Designing a nanobody against the curli assembly protein CsgC

A surface built from β-strands poses a mixed chemical problem: greasy side chains lie next to charges and amides, and a partner must cover the former without leaving the latter buried and unpaired. This site on CsgC, from Enterobacteriaceae, set that problem for a nanobody (VHH). All structures and binding changes here were computed, and none was measured in a laboratory.

Target sequence: MYTMVLLAALSNQIVFDAQQQGSVWTVVPQVLLAQDCECQIQVEAVRKGSSGNSNTRQRSQAHIKGNAPFQVSRLAINVEPGDDLIIKVSVSDGKTVNLTQQWSPPGTL

Starting nanobody: QVQLQESGGGLVQAGGSLRLSCAASGSISDGNLMGWYRQAPGKQREFVAISLRRITDYAGSVKGRFTISRDNAKNTVYLQMNSLEPEDTAVYYCNVNYNGRQYWGQGTQVTVSA

A model of the two together, with the target as the first chain:
């Protein structure tokens, strides 16, 4: 338990804080880096559903302080039954930092 | 719990092909995001490909050369890798999102020689 927590705090990672209220998902991607970074961040949301498809992409620059969670953005997305949604977050400094992680709402069986 | 088992890695010459497989245990369906990531020595794990029902996506460096597919009856995701290059050398990991958690396989080594 303690070893896993320490390892996670020392490794670069992207995690998603997600909450659902009704059909709306609020998703907050967070970046944890072991070092300071002048990083480019890209957030892409891909949605496919019966009423249509969308793909949005935003790029930004950020100074990310090492060893502290960095909140990328707050996404509020309405997800109807049968919709597919992927949120992809990429973080790069063009050198040693190059992270990508995706998130989707929990599936149903 | 979900267990993932990758297979299909190996040594191949540049220009060659490999097909990776990832078998998942448990009640995985096409509603669960599955994907492939890779990690070269000394580098961060990077995204390769993902599949979720009607959505597929690829890293720019592999688009057009790699194809992700699924056999949901076997709870298996595949990565067909064509036109392999030495820079594709890495340990390839399977990933699934299930019940709000991410699960990873132990990885399979792919080595592409010049």
């Amino acid at each position: 338990m303690y070893t896993m927590v320490l390892l996670a705090a020392l490794s670069n990672q992207i995690v998603f804080d997600a909450q659902q209220q009704g059909s709306v998902w609020t998703v907050v991607p967070q970046v944890l880096l072991a070092q300071d970074c002048e990083c480019q961040i890209q957030v892409e949301a891909v949605r496919k559903g019966s009423s249509g498809n969308s793909n949005t992409r935003q790029r930004s620059q950020a100074h990310i302080k090492g060893n502290a969670p960095f909140q990328v953005s707050r996404l509020a997305i309405n997800v109807e039954p049968g919709d597919d949604l992927i949120i992809k977050v990429s973080v790069s400094d063009g050198k040693t930092v190059n992270l990508t992680q995706q998130w989707s709402p929990p599936g149903t069986l | 719990q979900v267990q993932l088992q990758e297979s299909g890695g190996g040594l191949v010459q540049a220009g060659g092909s490999l097909r990776l497989s990832c078998a998942a245990s448990g009640s995985i369906s096409d509603g669960n995001l599955m994907g492939w990531y890779r990690q070269a020595p000394g580098k961060q794990r990077e995204f390769v490909a993902i599949s979720l029902r009607r959505i597929t996506d690829y890293a720019g460096s592999v688009k057009g050369r790699f194809t992700i597919s699924r056999d949901n009856a076997k709870n298996t995701v595949y990565l067909q890798m064509n036109s392999l290059e030495p820079e594709d050398t890495a340990v390839y990991y399977c990933n699934v999102n299930y019940n709000g958690r991410q699960y990873w396989g132990q990885g399979t080594q792919v080595t592409v020689s010049a």

Residues are numbered sequentially along each chain, not by an antibody scheme. Every substitution was in the binder, and each candidate was built from and compared with the best design so far, called the baseline.

1. Gln102His changed a CDR3 residue that packed against and hydrogen-bonded to target Gln101, and also bonded to the backbone of target Gln102. The candidate was expected to be a stronger binder and became the baseline. Histidine kept all these interactions. The contacts did not explain the gain, though a rigid ring may have presented its polar atoms at less cost than a flexible amide.

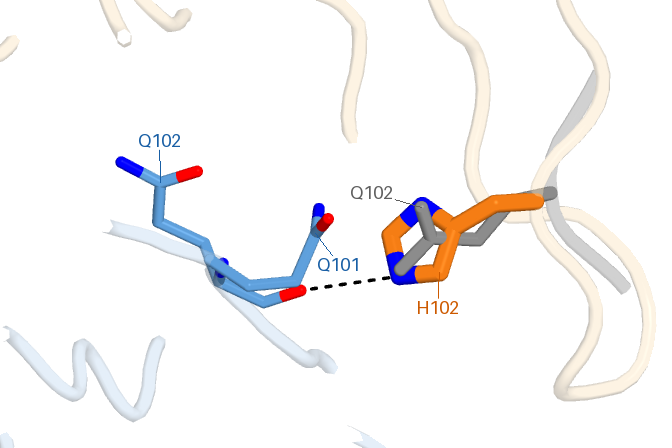
Gln102His beside target Gln101 and Gln102, with the old side chain gray, the new one orange and target residues blue. Throughout, dashed lines are the polar contacts of just the one model drawn; some don't hold up in repeat predictions, and the text doesn't count them.

2. Leu52Met and Ile55Tyr in CDR2 came with Asn95Met in CDR3. Leu52 had rested on target Asp84 and Ile86, Ile55 on those residues plus Val46 and Lys48, and Asn95 had grazed target Gln101. The set was predicted to boost binding greatly, and all three were carried forward. Met52 additionally reached target Ser104, Tyr55 touched only Ile86, and Met95 remained marginal. Elsewhere, binder Asn97 gained a hydrogen bond to target Ser104, the Gly100 backbone bonded to target Trp103, and His102 met target Phe16. Binder Ile50 left target Ile86, and Asp57 escaped the like charge of target Glu44. The whole interface seemed to have settled better, with no single substitution clearly responsible.

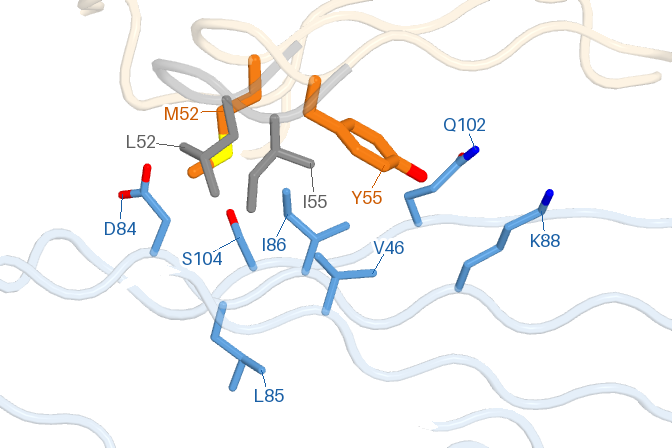
Ile55Tyr and Leu52Met with target Val46, Asp84, Ile86 and Ser104.

3. Arg53Gly and Tyr55Glu altered CDR2, where the arginine formed a salt bridge with target Asp84 and the tyrosine lay on Ile86. The calculation strongly disfavored the pair. The nanobody docked differently, with Gly53 skimming target Gln61 and Glu55 against the similarly charged target Glu38. Removing a cation and adding an anion probably suited the patch around Asp84 and Ile86 poorly.

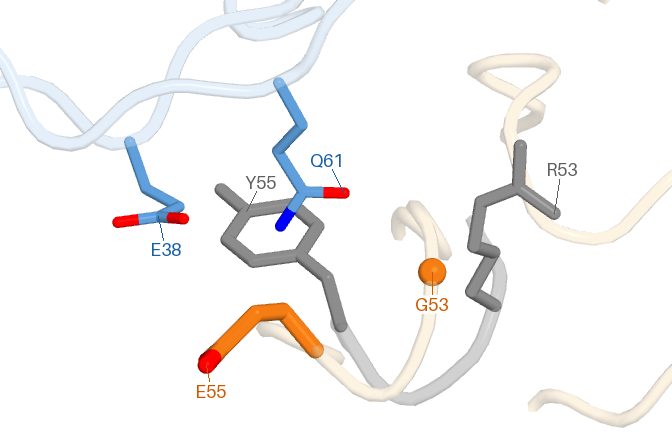
Tyr55Glu and Arg53Gly in superposition, with target Glu38 and Gln61.

4. Leu33Gln replaced a CDR1 leucine nestled against target Ile86, Gln102, Trp103 and Ser104. Alongside it, Asp57Ser replaced a CDR2 aspartate that paired with target Lys88 and hydrogen-bonded to target Gln102. The predicted effect was strongly negative, and no reliable complex emerged. Either a polar amide in a packed position or the missing charge could have been responsible.

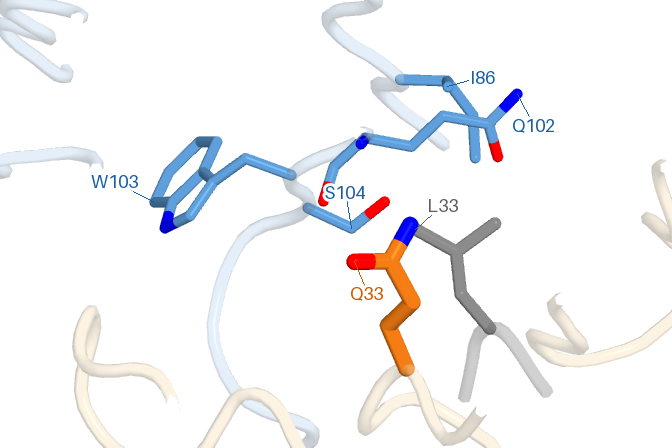
Leu33Gln with target Ile86, Gln102, Trp103 and Ser104.

5. Met52Leu restored the original residue over target Asp84, Ile86 and Ser104, while His102Met replaced the ring that contacted target Phe16, Gln101, Gln102 and Trp103. Together they were predicted to weaken binding sharply, leaving the docking uncertain. Leucine had served at 52 in earlier designs, so suspicion fell more on Met102, a poor substitute for a hydrogen-bonding side chain.

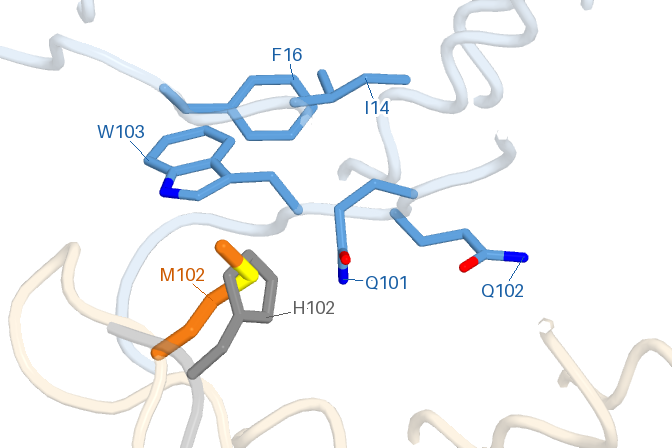
His102Met with target Phe16, Gln101, Gln102 and Trp103.

6. Thr56Ile changed a CDR2 residue with no persistent target contact, and Asn99Glu changed a CDR3 residue that only brushed target Pro106. The calculation favored this candidate, and both substitutions entered the baseline. Ile56 still had no steady partner and Glu99 still only brushed the proline, so direct contacts offered no explanation.

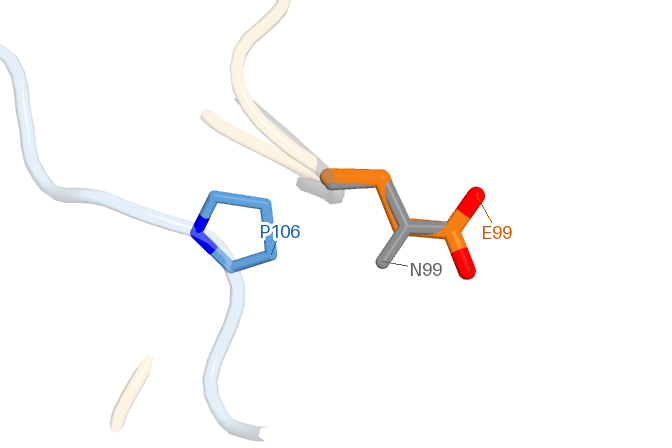
Asn99Glu near target Pro106.

7. Leu33Val shortened the side chain lying on target Gln102, Trp103 and Ser104. Asn97Thr replaced a CDR3 amide that rested on target Trp103 and bonded to the Ser104 backbone. This was expected to be a much weaker binder, and it could not be placed with confidence. Both new residues branch at the β-carbon and may have lacked the reach of their predecessors.

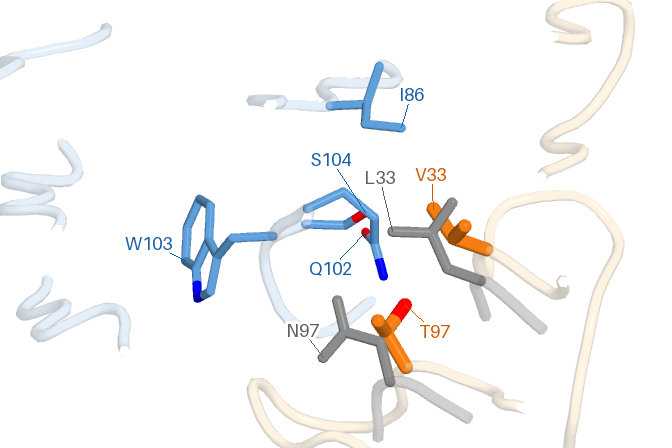
Leu33Val and Asn97Thr with target Gln102, Trp103 and Ser104.

8. Asp57Thr, made alone, replaced the carboxylate that engaged target Lys88 and Gln102. Predicted binding diminished greatly, with no dependable pose. Threonine can hydrogen-bond but cannot form a salt bridge, so the negative charge facing Lys88 appeared important.

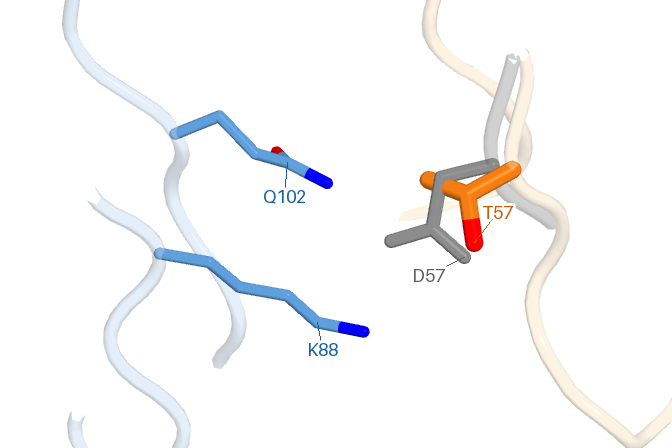
Asp57Thr overlaid on the baseline pose, with target Lys88 and Gln102.

9. Asp57Thr was combined with Gly100Pro, changing both the partner of target Lys88 and the CDR3 glycine whose backbone bonded to target Trp103. The candidate was heavily disfavored by the calculation and found no convincing placement. Proline restricts a backbone and lacks an amide hydrogen, but Thr57 alone had done comparable harm, so proline's share was unknown.

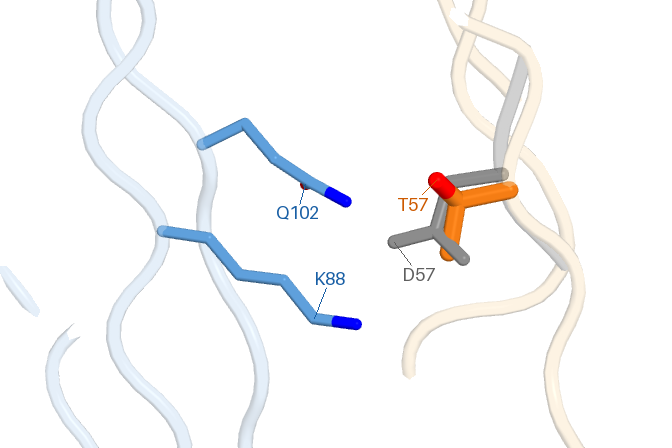
Asp57Thr beside target Lys88 and Gln102, overlaid on the baseline pose.

10. Leu33Phe, Asn97Leu and Gly100Leu changed three residues that all touched target Trp103, with Leu33 and Asn97 also reaching Ser104. The predicted effect was large and negative. The nanobody adopted another pose, putting Phe33 on target Gln30, Leu32 and Pro69, Leu97 on Pro69, and Leu100 on Gln71. The added bulk had probably been too much for the original site.

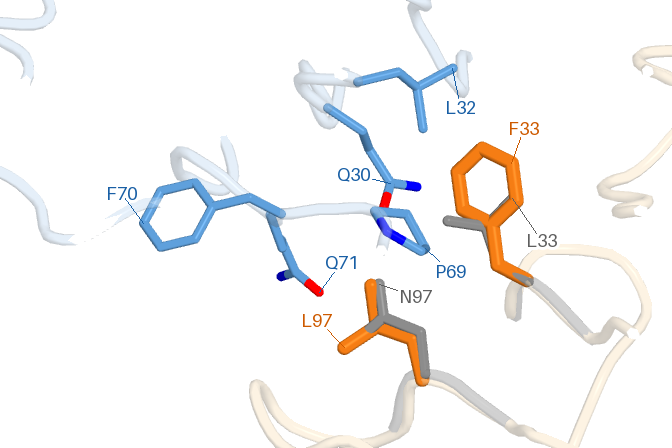
Leu33Phe and Asn97Leu in superposition, with target Gln30, Leu32, Pro69 and Gln71.

11. Ile50Val trimmed a CDR2 contact with target Gln102, Asp57Ser removed the charge facing target Lys88, and Gly100Thr added a side chain where the backbone met target Trp103. The trio was predicted to weaken binding severely, and no clear docking was found. Neutralizing position 57 again offered a sufficient explanation, leaving the other two unresolved.

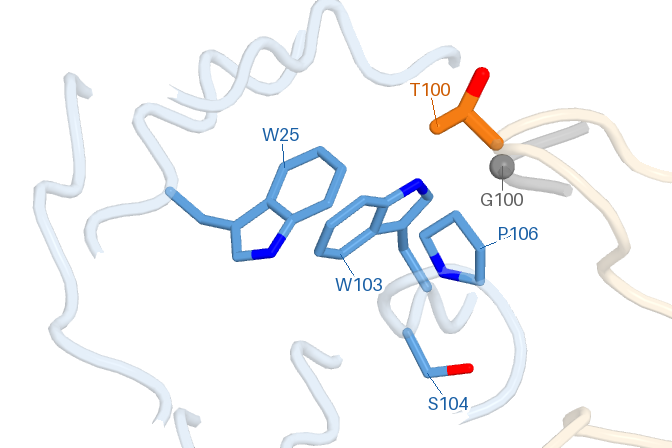
Gly100Thr with target Trp25, Trp103, Ser104 and Pro106.

12. Met52Phe, Glu99Asp and Gly100Ser acted, respectively, on the packing over target Asp84, Ile86 and Ser104, the faint contact with Pro106, and the backbone bond to Trp103. A far weaker binder was expected. Each new residue kept its predecessor's contacts, and binder Tyr37, Arg53 and Trp104 gained some packing. However, Leu33 lost target Trp103, and Asp57 and His102 lost their hydrogen bonds to target Gln102 and Gln101, respectively. Extra bulk may have nudged these neighbors out of alignment.

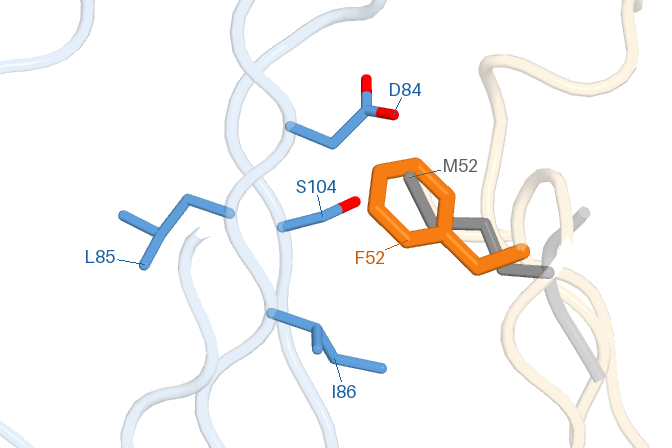
Met52Phe with target Asp84, Leu85, Ile86 and Ser104.

13. Gly31Asn changed a CDR1 residue without a steady target contact, while Asp57Glu lengthened the acid that bound target Lys88 and Gln102. The pair was predicted to diminish binding. Asn31 gained packing and a backbone hydrogen bond with target Gly107. Glu57 kept the salt bridge but lost the bond to target Gln102, and His102 lost its bond to target Gln101. The loss was milder than with neutral residues at 57, suggesting that charge held the pose while aspartate's length refined it.

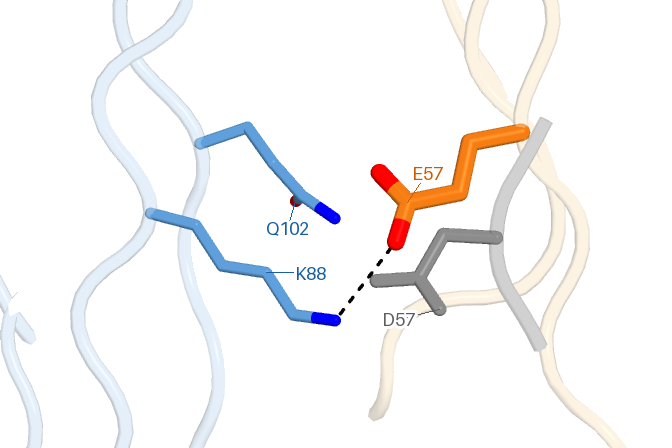
Asp57Glu with target Lys88 and Gln102.

14. Arg53Tyr replaced the salt-bridge partner of target Asp84, and His102Ile replaced the ring bonded to target Gln101 and the Gln102 backbone. The calculation disfavored this by a wide margin and gave no trustworthy complex. Tyrosine carries no positive charge and isoleucine's side chain cannot hydrogen-bond, so either could have been costly.

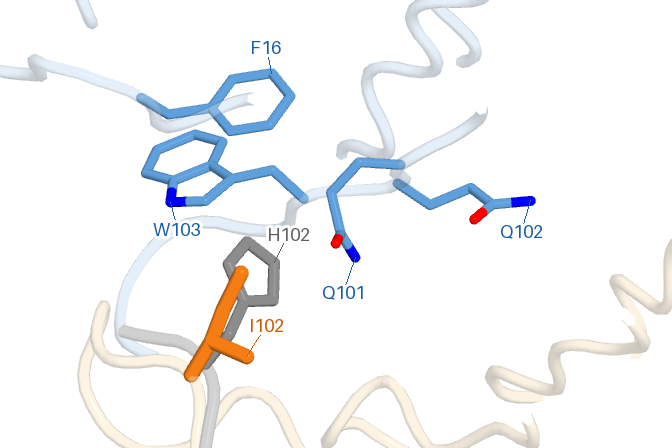
His102Ile overlaid on the baseline pose, with target Phe16, Gln101, Gln102 and Trp103.

15. Ile50Glu replaced a hydrophobic contact with target Gln102, and Gly100Leu enlarged the residue bonded through its backbone to target Trp103. Modelled binding weakened drastically, and the pose was unresolved. Burying a carboxylate is expensive, and leucine may have crowded the loop, but the two effects could not be separated.

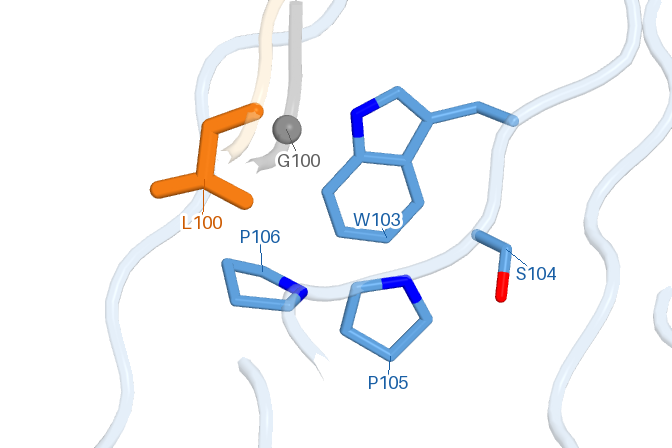
Gly100Leu overlaid on the baseline pose, with target Trp103, Ser104 and Pro106.

16. Leu33Ser, Arg54Pro and Gly100Asn changed the leucine on target Gln102, Trp103 and Ser104, a CDR2 arginine with no lasting contact, and the glycine beside target Trp103. The predicted effect was strongly negative, without a credible docking. Serine would have left much of the leucine's space empty, and the other substitutions may have distorted their loops.

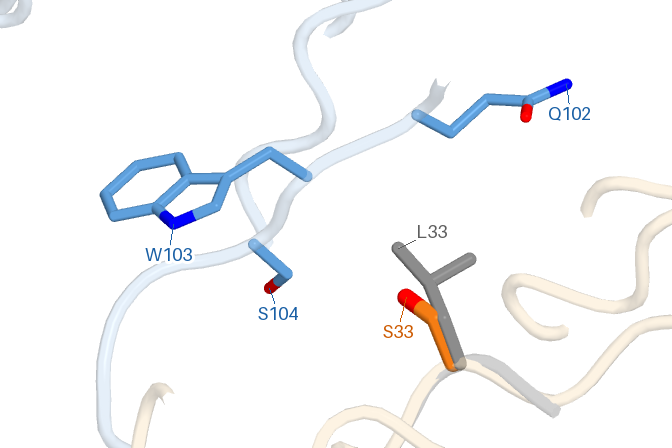
Leu33Ser overlaid on the baseline pose, with target Gln102, Trp103 and Ser104.

17. Asn97Ile and His102Leu replaced CDR3 side chains that hydrogen-bonded to the target, the first at Ser104 and the second at Gln101 and Gln102. The candidate was expected to be a much weaker binder. Ile97 still packed on target Trp103 and Leu102 on Gln101, but their hydrogen bonds were gone. Binder Leu33 and Asp57 also lost contacts, despite new packing by Tyr37, Gln44 and Tyr55. Hydrocarbon contact apparently could not replace directional polar bonds.

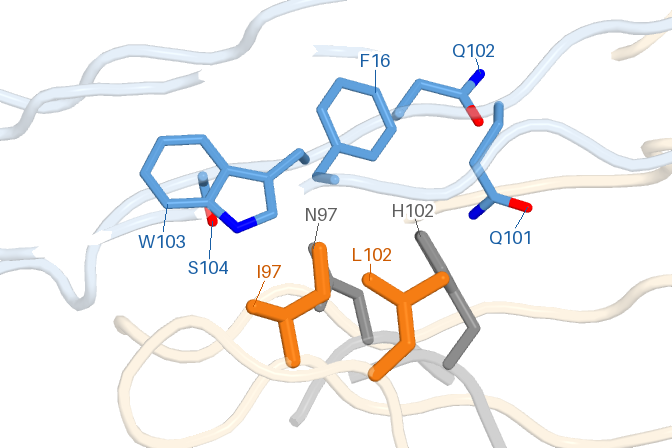
His102Leu and Asn97Ile with target Phe16, Gln101, Trp103 and Ser104.

18. Asn97Leu replaced the amide against target Trp103 and Ser104, and Glu99Asp shortened the acid near target Pro106. These were predicted to weaken binding. Leu97 packed on both of asparagine's partners without the hydrogen bond, and Asp99 had no steady contact. Binder Asp57 and Gly100 lost hydrogen bonds too, though Glu46 gained one to target Asn98. Leucine's resemblance to asparagine in shape may have limited the damage.

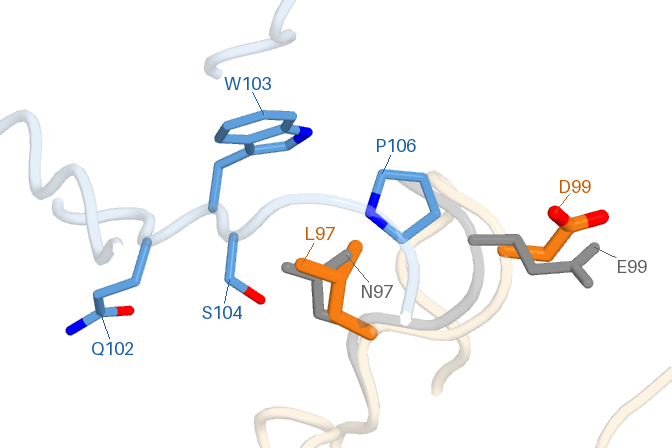
Asn97Leu and Glu99Asp with target Trp103, Ser104 and Pro106.

19. Leu33Thr alone changed the residue seated on target Gln102, Trp103 and Ser104. It was strongly disfavored by the calculation, and no reliable pose remained. This isolated position 33 as sensitive, probably because a shorter, more polar side chain could not fill leucine's place.

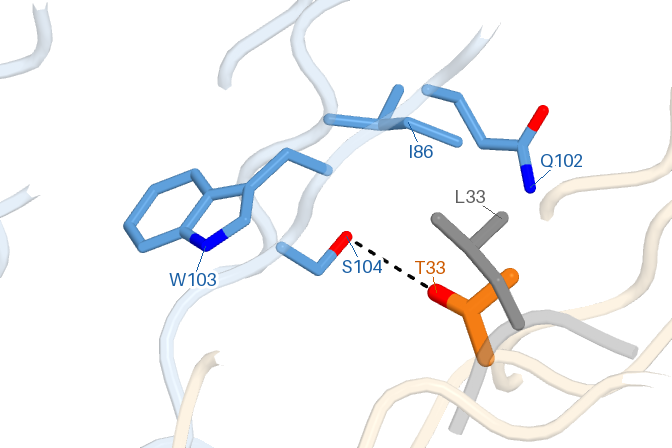
Leu33Thr with target Ile86, Gln102, Trp103 and Ser104.

The best design was candidate 6, carrying Leu52Met, Ile55Tyr, Thr56Ile, Asn95Met, Asn99Glu and Gln102His. It had a confidently modelled interface and was expected to be a far stronger binder than the starting nanobody.

Final sequence: QVQLQESGGGLVQAGGSLRLSCAASGSISDGNLMGWYRQAPGKQREFVAISMRRYIDYAGSVKGRFTISRDNAKNTVYLQMNSLEPEDTAVYYCMVNYEGRHYWGQGTQVTVSA

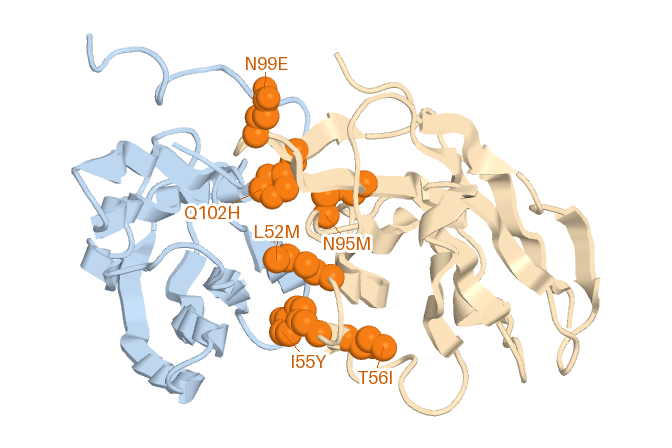
The final complex, with the target pale blue, the binder pale orange and side chains differing from the start as orange spheres.

The predictions favored a binder that covered the target stretch from Thr100 to Ser104 and paired with the charges flanking target Ile86. Single substitutions gave the firmest guidance: leucine at binder position 33 for packing, aspartate at 57 facing target Lys88, and histidine at 102 for hydrogen bonds to target Gln101 and the Gln102 backbone.

Combined substitutions suggested, less certainly, keeping binder Arg53 opposite target Asp84, Met52 and Tyr55 over target Ile86, Ile50 against target Gln102, and Asn97 and Gly100 for hydrogen bonds to target Ser104 and Trp103. Framework Tyr37 and Phe47 also contacted the target but were never varied. The calculations argued against neutralizing either salt bridge, shrinking or enlarging Leu33, adding a side chain at 100, and trading the hydrogen bonds at 97 and 102 for hydrophobic packing.